Client: The target is a DUF4312 family protein from Eubacteriales, possibly just one domain of it.

Target sequence: MDRKQLMEKTRRSLTASGIGKTKDEAFGKALEAMRKQVYKDVEGMILKMEPLEVYLDEVHEEKEIEKFLFLFMPREKWTYKMTFTFVVEISYIARMN

Starting minibinder sequence: MKLLKFSVTFFLENKNGNYRTLKREVEAENPDAKEIIKKVVDDDDSFILLEVEVYENEDDIFVATMKILEKDDDGKYTLEDVFVFIVEIN

Modelled complex:
């Protein structure tokens, strides 16, 4: 039996968003969403995911005045929603059936 | 000479598909992501910086990736690909 190369490589472009109280939290959520989508889309054992390009597509900032016991202690609450596009190279072993 | 302040967040792979984070603050003369990353990594003897790639973004945000060797509690190094998020802070 001749040896076989089992590892395949594919390039994927994925857009993901994240929400957080800080911009780095929003980025982290977007990263998690992107990684989960890769694991859903790739049929096989993923060995490596290498980022090739990263784009910031959109940033939404909202300030909300939260009035807990509104007569006494109003509070500001920030929410960031950020959308990124990741181009990744994925090395994987395809599912063998 | 004025120093700028930056918040630097490293996102390191977690087994469950999440990232663990490390946050640092650093002061620098220039908004140069490679210089900022090198400064933060060189201050931590558990890391050896191998490569940095910077992706251009909006004025106050840098996104980068780096390859590092990270030292564990046993003194062994593992190769890691790390996302880096940098924000200038006032």

Consultant: All structures and effects here come from a prediction model, and real binding may differ.

Client: What do the binder mutations N18L, Y19N and F83R do to binding?

Consultant: Predicted binding becomes much weaker, and the model cannot place the mutant reliably. On the binder's second strand, N18 only grazes the target, while Y19 rests on target L31 and R35. F83, on the fifth strand, covers target F27, L31 and P51. Arginine probably suits that nonpolar patch poorly, though any of the mutations could contribute.

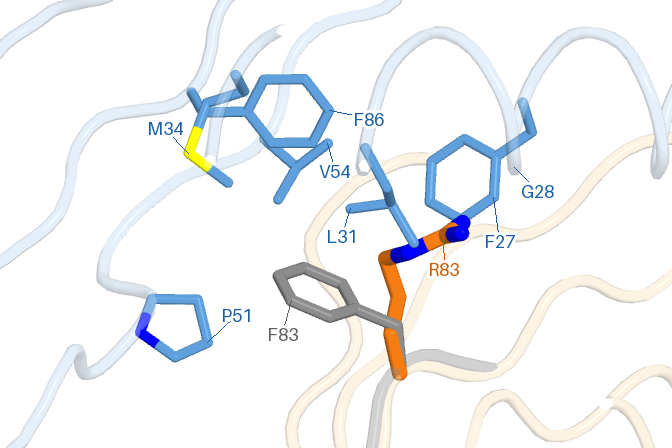
F83R on the earlier pose near target F27, L31 and P51, with the old side chain gray, the new one orange and target residues blue. Here and below, any dashes link polar atoms that lie close in one sampled model; the description keeps to bonds found in a majority of the models.

Client: In the model, do K34E and E58K tighten or loosen the complex?

Consultant: They tighten the modelled complex, so this mutant becomes the running best. Binder position 34, in the first helix, has no stable contact with either residue, and position 58, on the third strand, just brushes target L56 before and after. The contacts don't explain the gain.

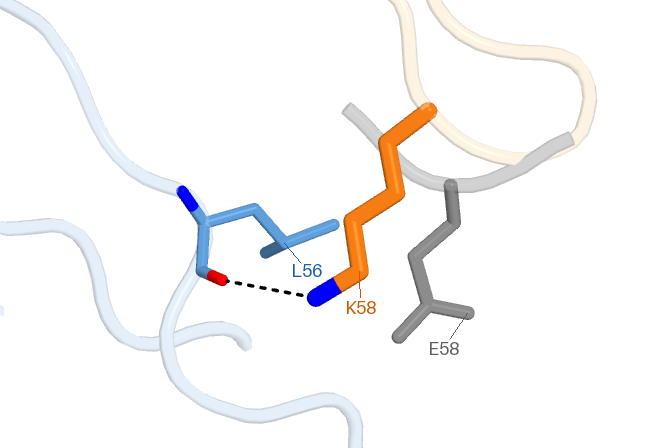
E58K beside target L56.

Client: With F11L and Y19I, would the binder hold on more firmly?

Consultant: No, far less firmly in the prediction, which yields no dependable pose. Binder F11, on the first strand, lies against F27, G28 and L31 of a target helix, with binder Y19 further along. Both replacements are hydrophobic, so ring size and shape may matter here.

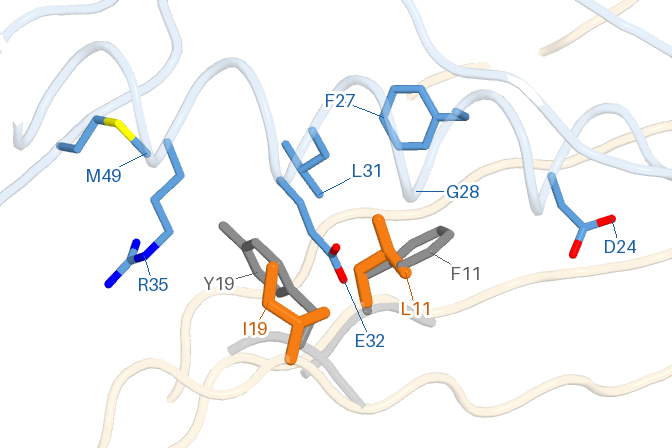
F11L and Y19I on the earlier pose, near target F27, G28, L31 and R35.

Client: Imagine the running best with F11M and I61T. How would its affinity compare?

Consultant: Predicted affinity is much lower, with the docking uncertain. Glycine has no side chain, so target G28 may offer a flat spot that suits binder F11's ring better than flexible methionine. Threonine also shortens binder I61, which leans on target K23 from the fourth strand.

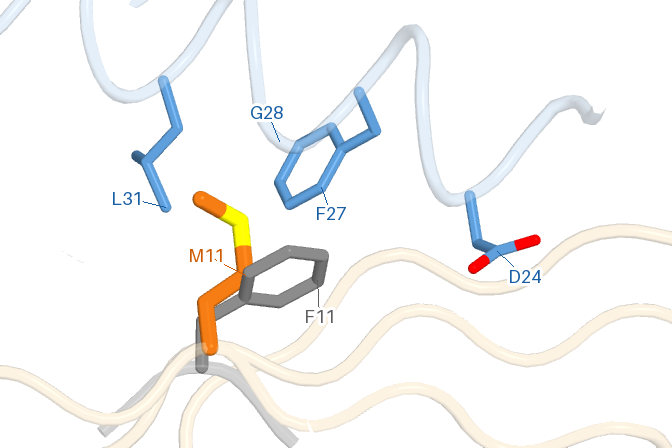
F11M on the earlier pose, facing target F27, G28 and L31.

Client: Should a mutant with E13W, F83V and F85R bind worse than the running best?

Consultant: Yes, far worse by prediction, and no convincing complex emerges. Binder E13, on the first strand, gives up the charge behind its salt bridge to target R35. The fifth strand loses the rings of F83 and F85, the latter resting on target K23, D24 and F27. Uncovering target F27 is one plausible cost.

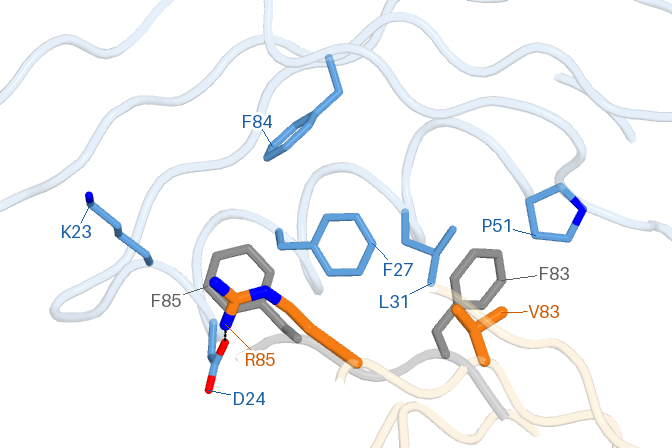
F83V and F85R near target K23, D24, F27, L31 and P51.

Client: What is the effect of K23G, D60E and F83E?

Consultant: Computed binding is much weaker, with no settled pose. Glycine removes the salt bridge from binder K23, on the second strand, to target D24. Binder D60, in a loop, has no lasting contact to lose. Glutamate at 83 would face nonpolar target F27, L31 and P51, where shedding water is likely costly.

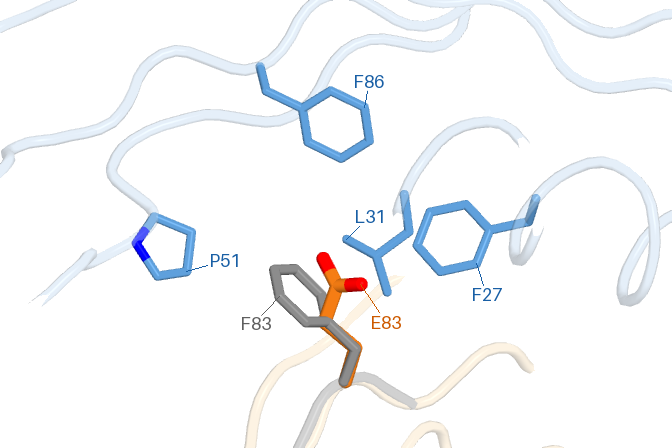
F83E on the earlier pose, by target F27, L31, P51 and F86.

Client: Does the modelled complex get tighter or looser with F11Q and Y19E?

Consultant: Much looser, and the model is unsure where the binder sits. Both original rings touch target L31. Glutamate could in principle pair with target R35, but neither polar replacement offers a broad hydrophobic face, which may be what this helix needs.

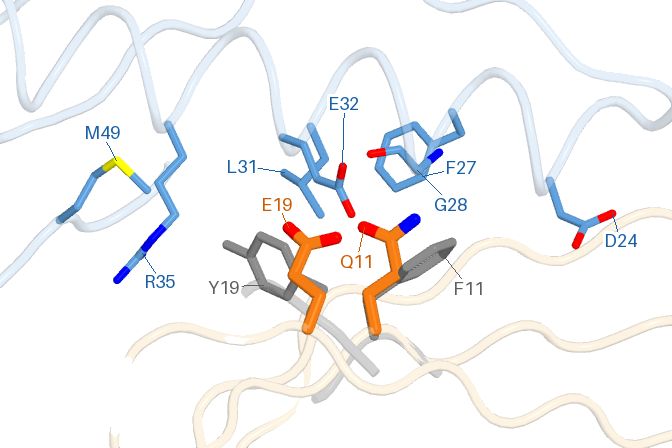
F11Q and Y19E on the earlier pose, near target G28, L31 and R35.

Client: Would E56S and I61M give a firmer hold?

Consultant: No, the predicted hold is less firm. Binder E56, on the third strand, skims target V54, Y55 and L56, whereas serine keeps no steady contact. Methionine at 61 leaves target K23 for L56 and M82, and binder D81 picks up target P51. These new contacts apparently don't repay what is lost.

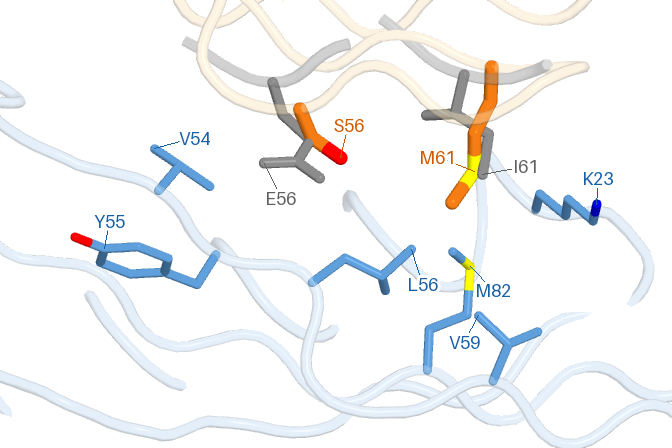
I61M and E56S near target K23, V54, Y55, L56 and M82.

Client: Suppose only Y19L and I61E are added. Where does affinity stand?

Consultant: Far lower in the model, without a trustworthy pose. Leucine lacks the ring that binder Y19 lays on target L31 and R35. Glutamate at 61 might seem a match for target K23, but isoleucine's contact there is nonpolar, and a charge may not replace it.

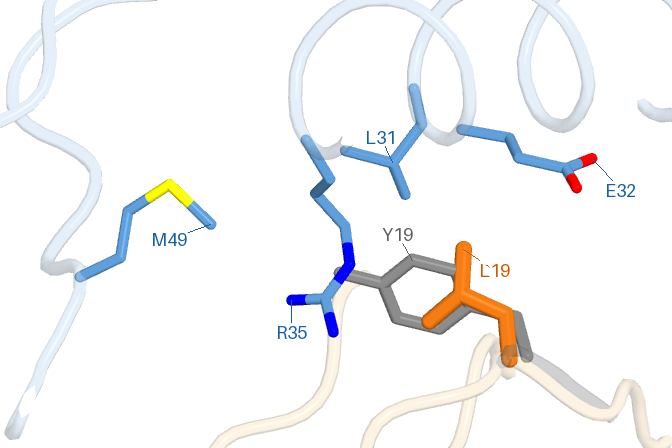
Y19L near target L31, E32, R35 and M49.

Client: Should we expect worse binding from K23A, I61T and V63A?

Consultant: Yes, much worse predicted binding, with the binder's placement unresolved. Binder K23 can no longer pair with target D24, and I61 shrinks opposite target K23. Binder V63, on the fourth strand, touches target F27 and V54, so alanine could leave a gap between them.

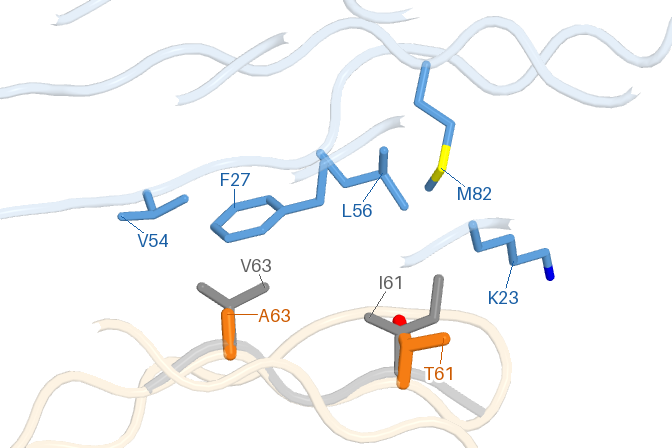
V63A and I61T on the earlier pose, near target K23, F27 and V54.

Client: How does binding respond to E13K and I61L?

Consultant: It is predicted to weaken greatly, and no reliable arrangement appears. Lysine turns binder 13's attraction to target R35 into a likely repulsion. Leucine at 61 looks mild, but its different branching could alter the fit against target K23.

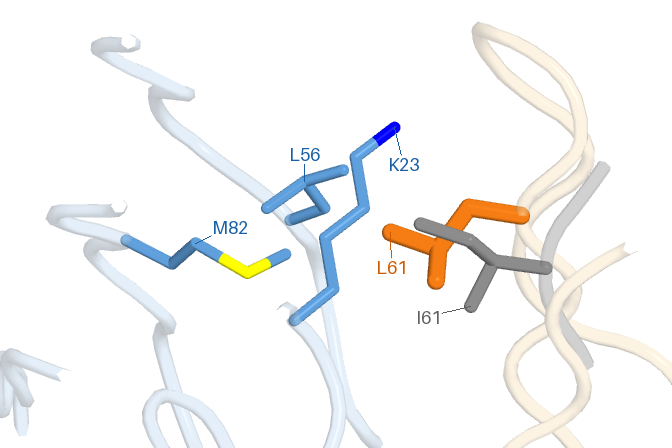
I61L near target K23, L56 and M82.

Client: Do E56L, I61A and F83K tighten or loosen things in the model?

Consultant: They loosen the modelled complex sharply, leaving its geometry in doubt. Binder E56 has only glancing contacts, but alanine strips most of I61's side chain, and lysine puts another charge at 83. Every replacement of binder F83 so far fits a need for a large nonpolar residue, though none comes alone.

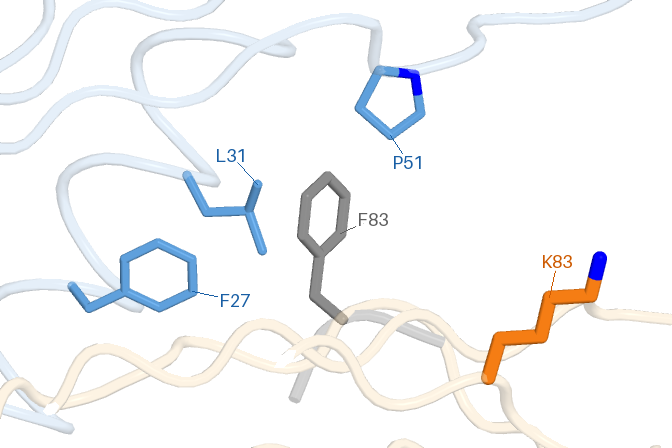
F83K on the earlier pose, facing target F27, L31 and P51.

Client: Had E13F and Y19M been chosen, would the grip be firmer?

Consultant: No, the computed grip is weaker. Phenylalanine at binder 13 trades the salt bridge for packing on target L31, R35 and M49. Methionine at 19 keeps target L31 but loses R35. Binder Y55's hydrogen bond moves from the backbone of target P51 to L52, and binder D81 meets target P51 while nearing the like-charged E50. Either mutation could be responsible.

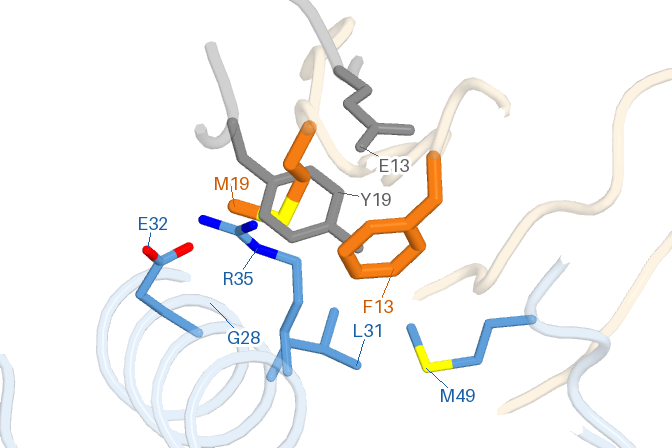
Y19M and E13F near target L31, R35 and M49.

Client: Picture a mutant with Y19F, K23A and V63R. How does its affinity compare?

Consultant: Modelled affinity is far lower, and the pose is uncertain. Binder 19 loses only a hydroxyl, but binder 23 loses its partnership with target D24, and 63 aims a long charged chain at target F27 and V54. Those harsher mutations make Y19F hard to judge.

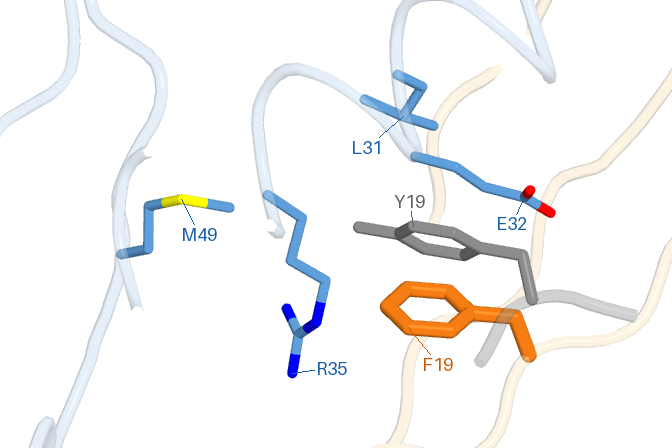
Y19F on the earlier pose, near target L31, E32 and R35.

Client: Would E13F, V87E and E88N bind worse than the running best?

Consultant: No, this mutant is predicted to bind far better and becomes the running best. Binder F13 lies on target L31 and R35, without the salt bridge. On the fifth strand, E87 reaches target K23 where valine had no steady contact, while position 88 stays uninvolved. Binder Y19 shifts from target L31 toward E32, binder D59 and I61 meet target L56, and binder K67's like-charge encounter with target K48 disappears. The credit can't be divided, but the earlier setback with E13F may have come from Y19M.

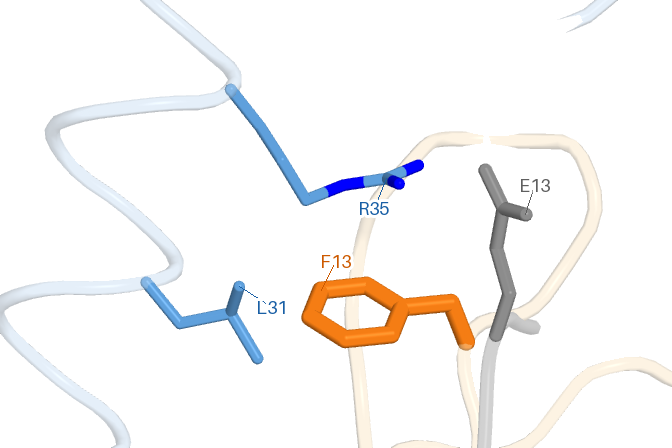
E13F against target L31 and R35.

Client: What follows for binding from E56Q and V63L?

Consultant: Predicted binding becomes stronger, making this the running best. Leucine at binder 63 keeps target F27 and V54 and adds Y55, L56 and F84. It plausibly fills a hydrophobic space that alanine would underfill and arginine would suit poorly. Binder Q56 still touches target L56, though it loses target Y55 and the hydrogen bond to L56's backbone. The pose also shifts: binder F13 leaves target R35 for M49 and P51, binder N16 hydrogen-bonds through backbone with target Y39, and binder T9 releases target D24.

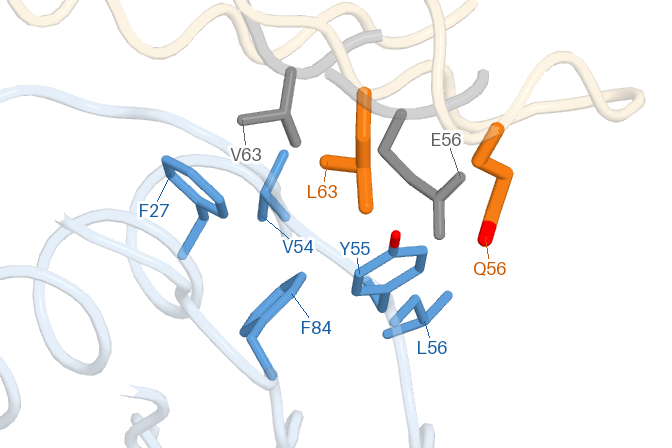
V63L and E56Q near target F27, V54, Y55, L56 and F84.

Client: In the model, is the complex tighter or looser with T65Y and D81E?

Consultant: The modelled complex is looser. Binder T65, on the fourth strand, sits along target P51, L52 and E53, but tyrosine keeps only P51. Binder D81, on the fifth, forms a salt bridge with target K48 and touches E50 and P51, all of which glutamate loses. As the pose moves, binder T9 regains target D24, while the recent F13 and N16 contacts go. Longer side chains may fit this strand poorly.

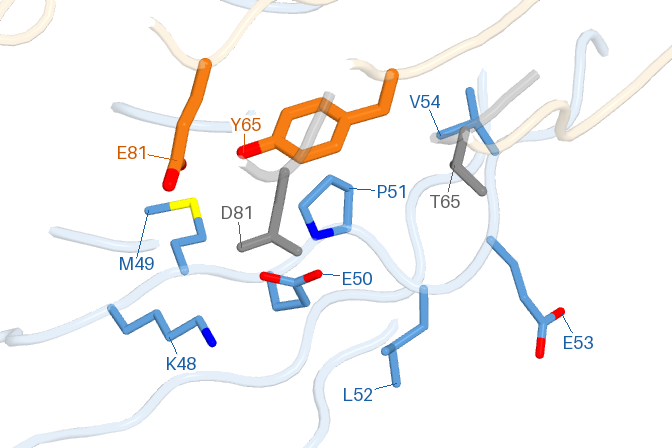
T65Y and D81E along target K48 through V54.

Client: Would the binder hold more firmly with Y19D and D60T?

Consultant: No, much less firmly, the model predicts. Binder Y19 rests on target L31 and R35 and hydrogen-bonds to E32, whereas aspartate offers only a salt bridge to R35. Threonine at 60 merely grazes target K23. Binder N16 loses its backbone bonds with target Y39 and L47, although binder F13 gains target M34 and F83 gains F27. A charge pair seems a poor substitute for the tyrosine.

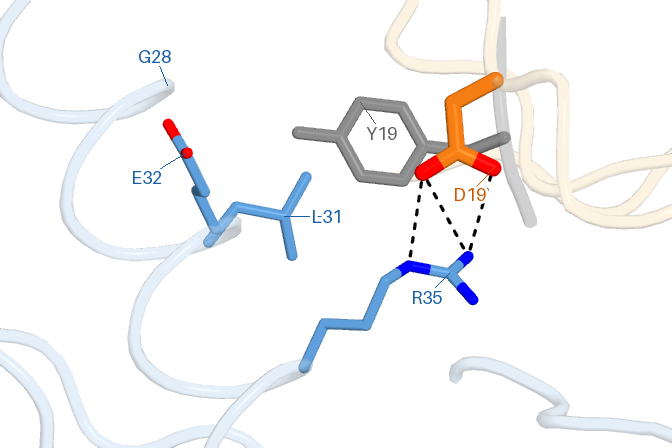
Y19D near target G28, L31, E32 and R35.

Client: If the only differences are E51S and Y55V, how does affinity compare?

Consultant: Computed affinity is much lower. Both sit on the binder's third strand, and 51 has no steady contact either way. Binder Y55 hydrogen-bonds to the backbone of target L52 and lies across target E53, V54 and Y55. Valine keeps none of this, making it the likelier cause. The pose shifts too, drawing binder I61 and E87 off target K23.

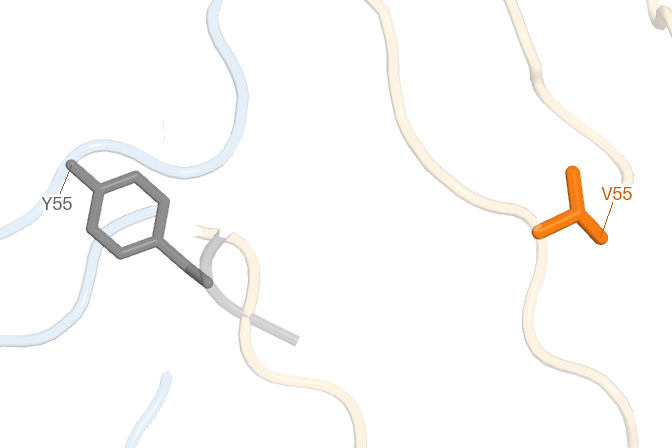
Y55V, with the old binder laid onto the new pose and no target residue near enough to draw.

Client: Which design comes out best overall?

Consultant: The one carrying E13F, K34E, E56Q, E58K, V63L, V87E and E88N. It is predicted to bind far better than the start, with a confidently modelled interface.

Final sequence: MKLLKFSVTFFLFNKNGNYRTLKREVEAENPDAEEIIKKVVDDDDSFILLEVEVYQNKDDIFLATMKILEKDDDGKYTLEDVFVFIENIN

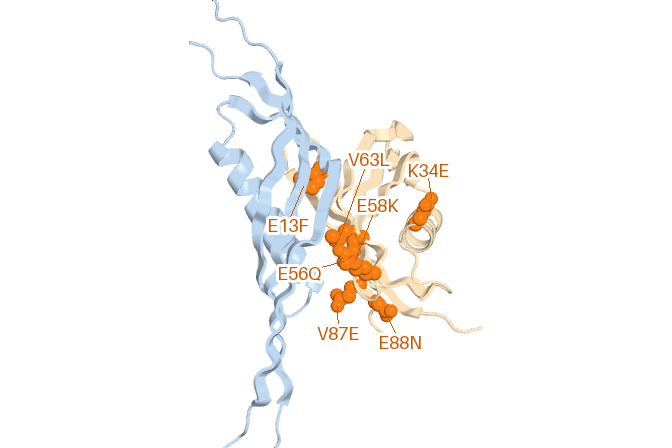
The final complex, with the target pale blue, the binder pale orange and side chains that differ from the start as orange spheres.

Client: So what does this target want from a binder?

Consultant: The predictions favor broad nonpolar coverage of target F27 and L31 and the strand around P51 and V54. That means phenylalanines at binder 11, 13, 83 and 85, leucine at 63 and isoleucine at 61. They also favor tyrosines at 19 and 55, which combine packing with hydrogen bonds, and compact T65 and D81 along the target strand.

At the rim, the favored design pairs binder K23 with target D24, binder K67 with target E50 and binder D81 with target K48. Binder E87 rests on target K23, and binder N16 makes backbone bonds with target Y39 and L47.

The predictions argue against charges at 63 or 83, giving up the rings at 11, 19 or 55, and lengthening 65 and 81 together. Because mutations always come in groups, each preference for a single position remains an inference.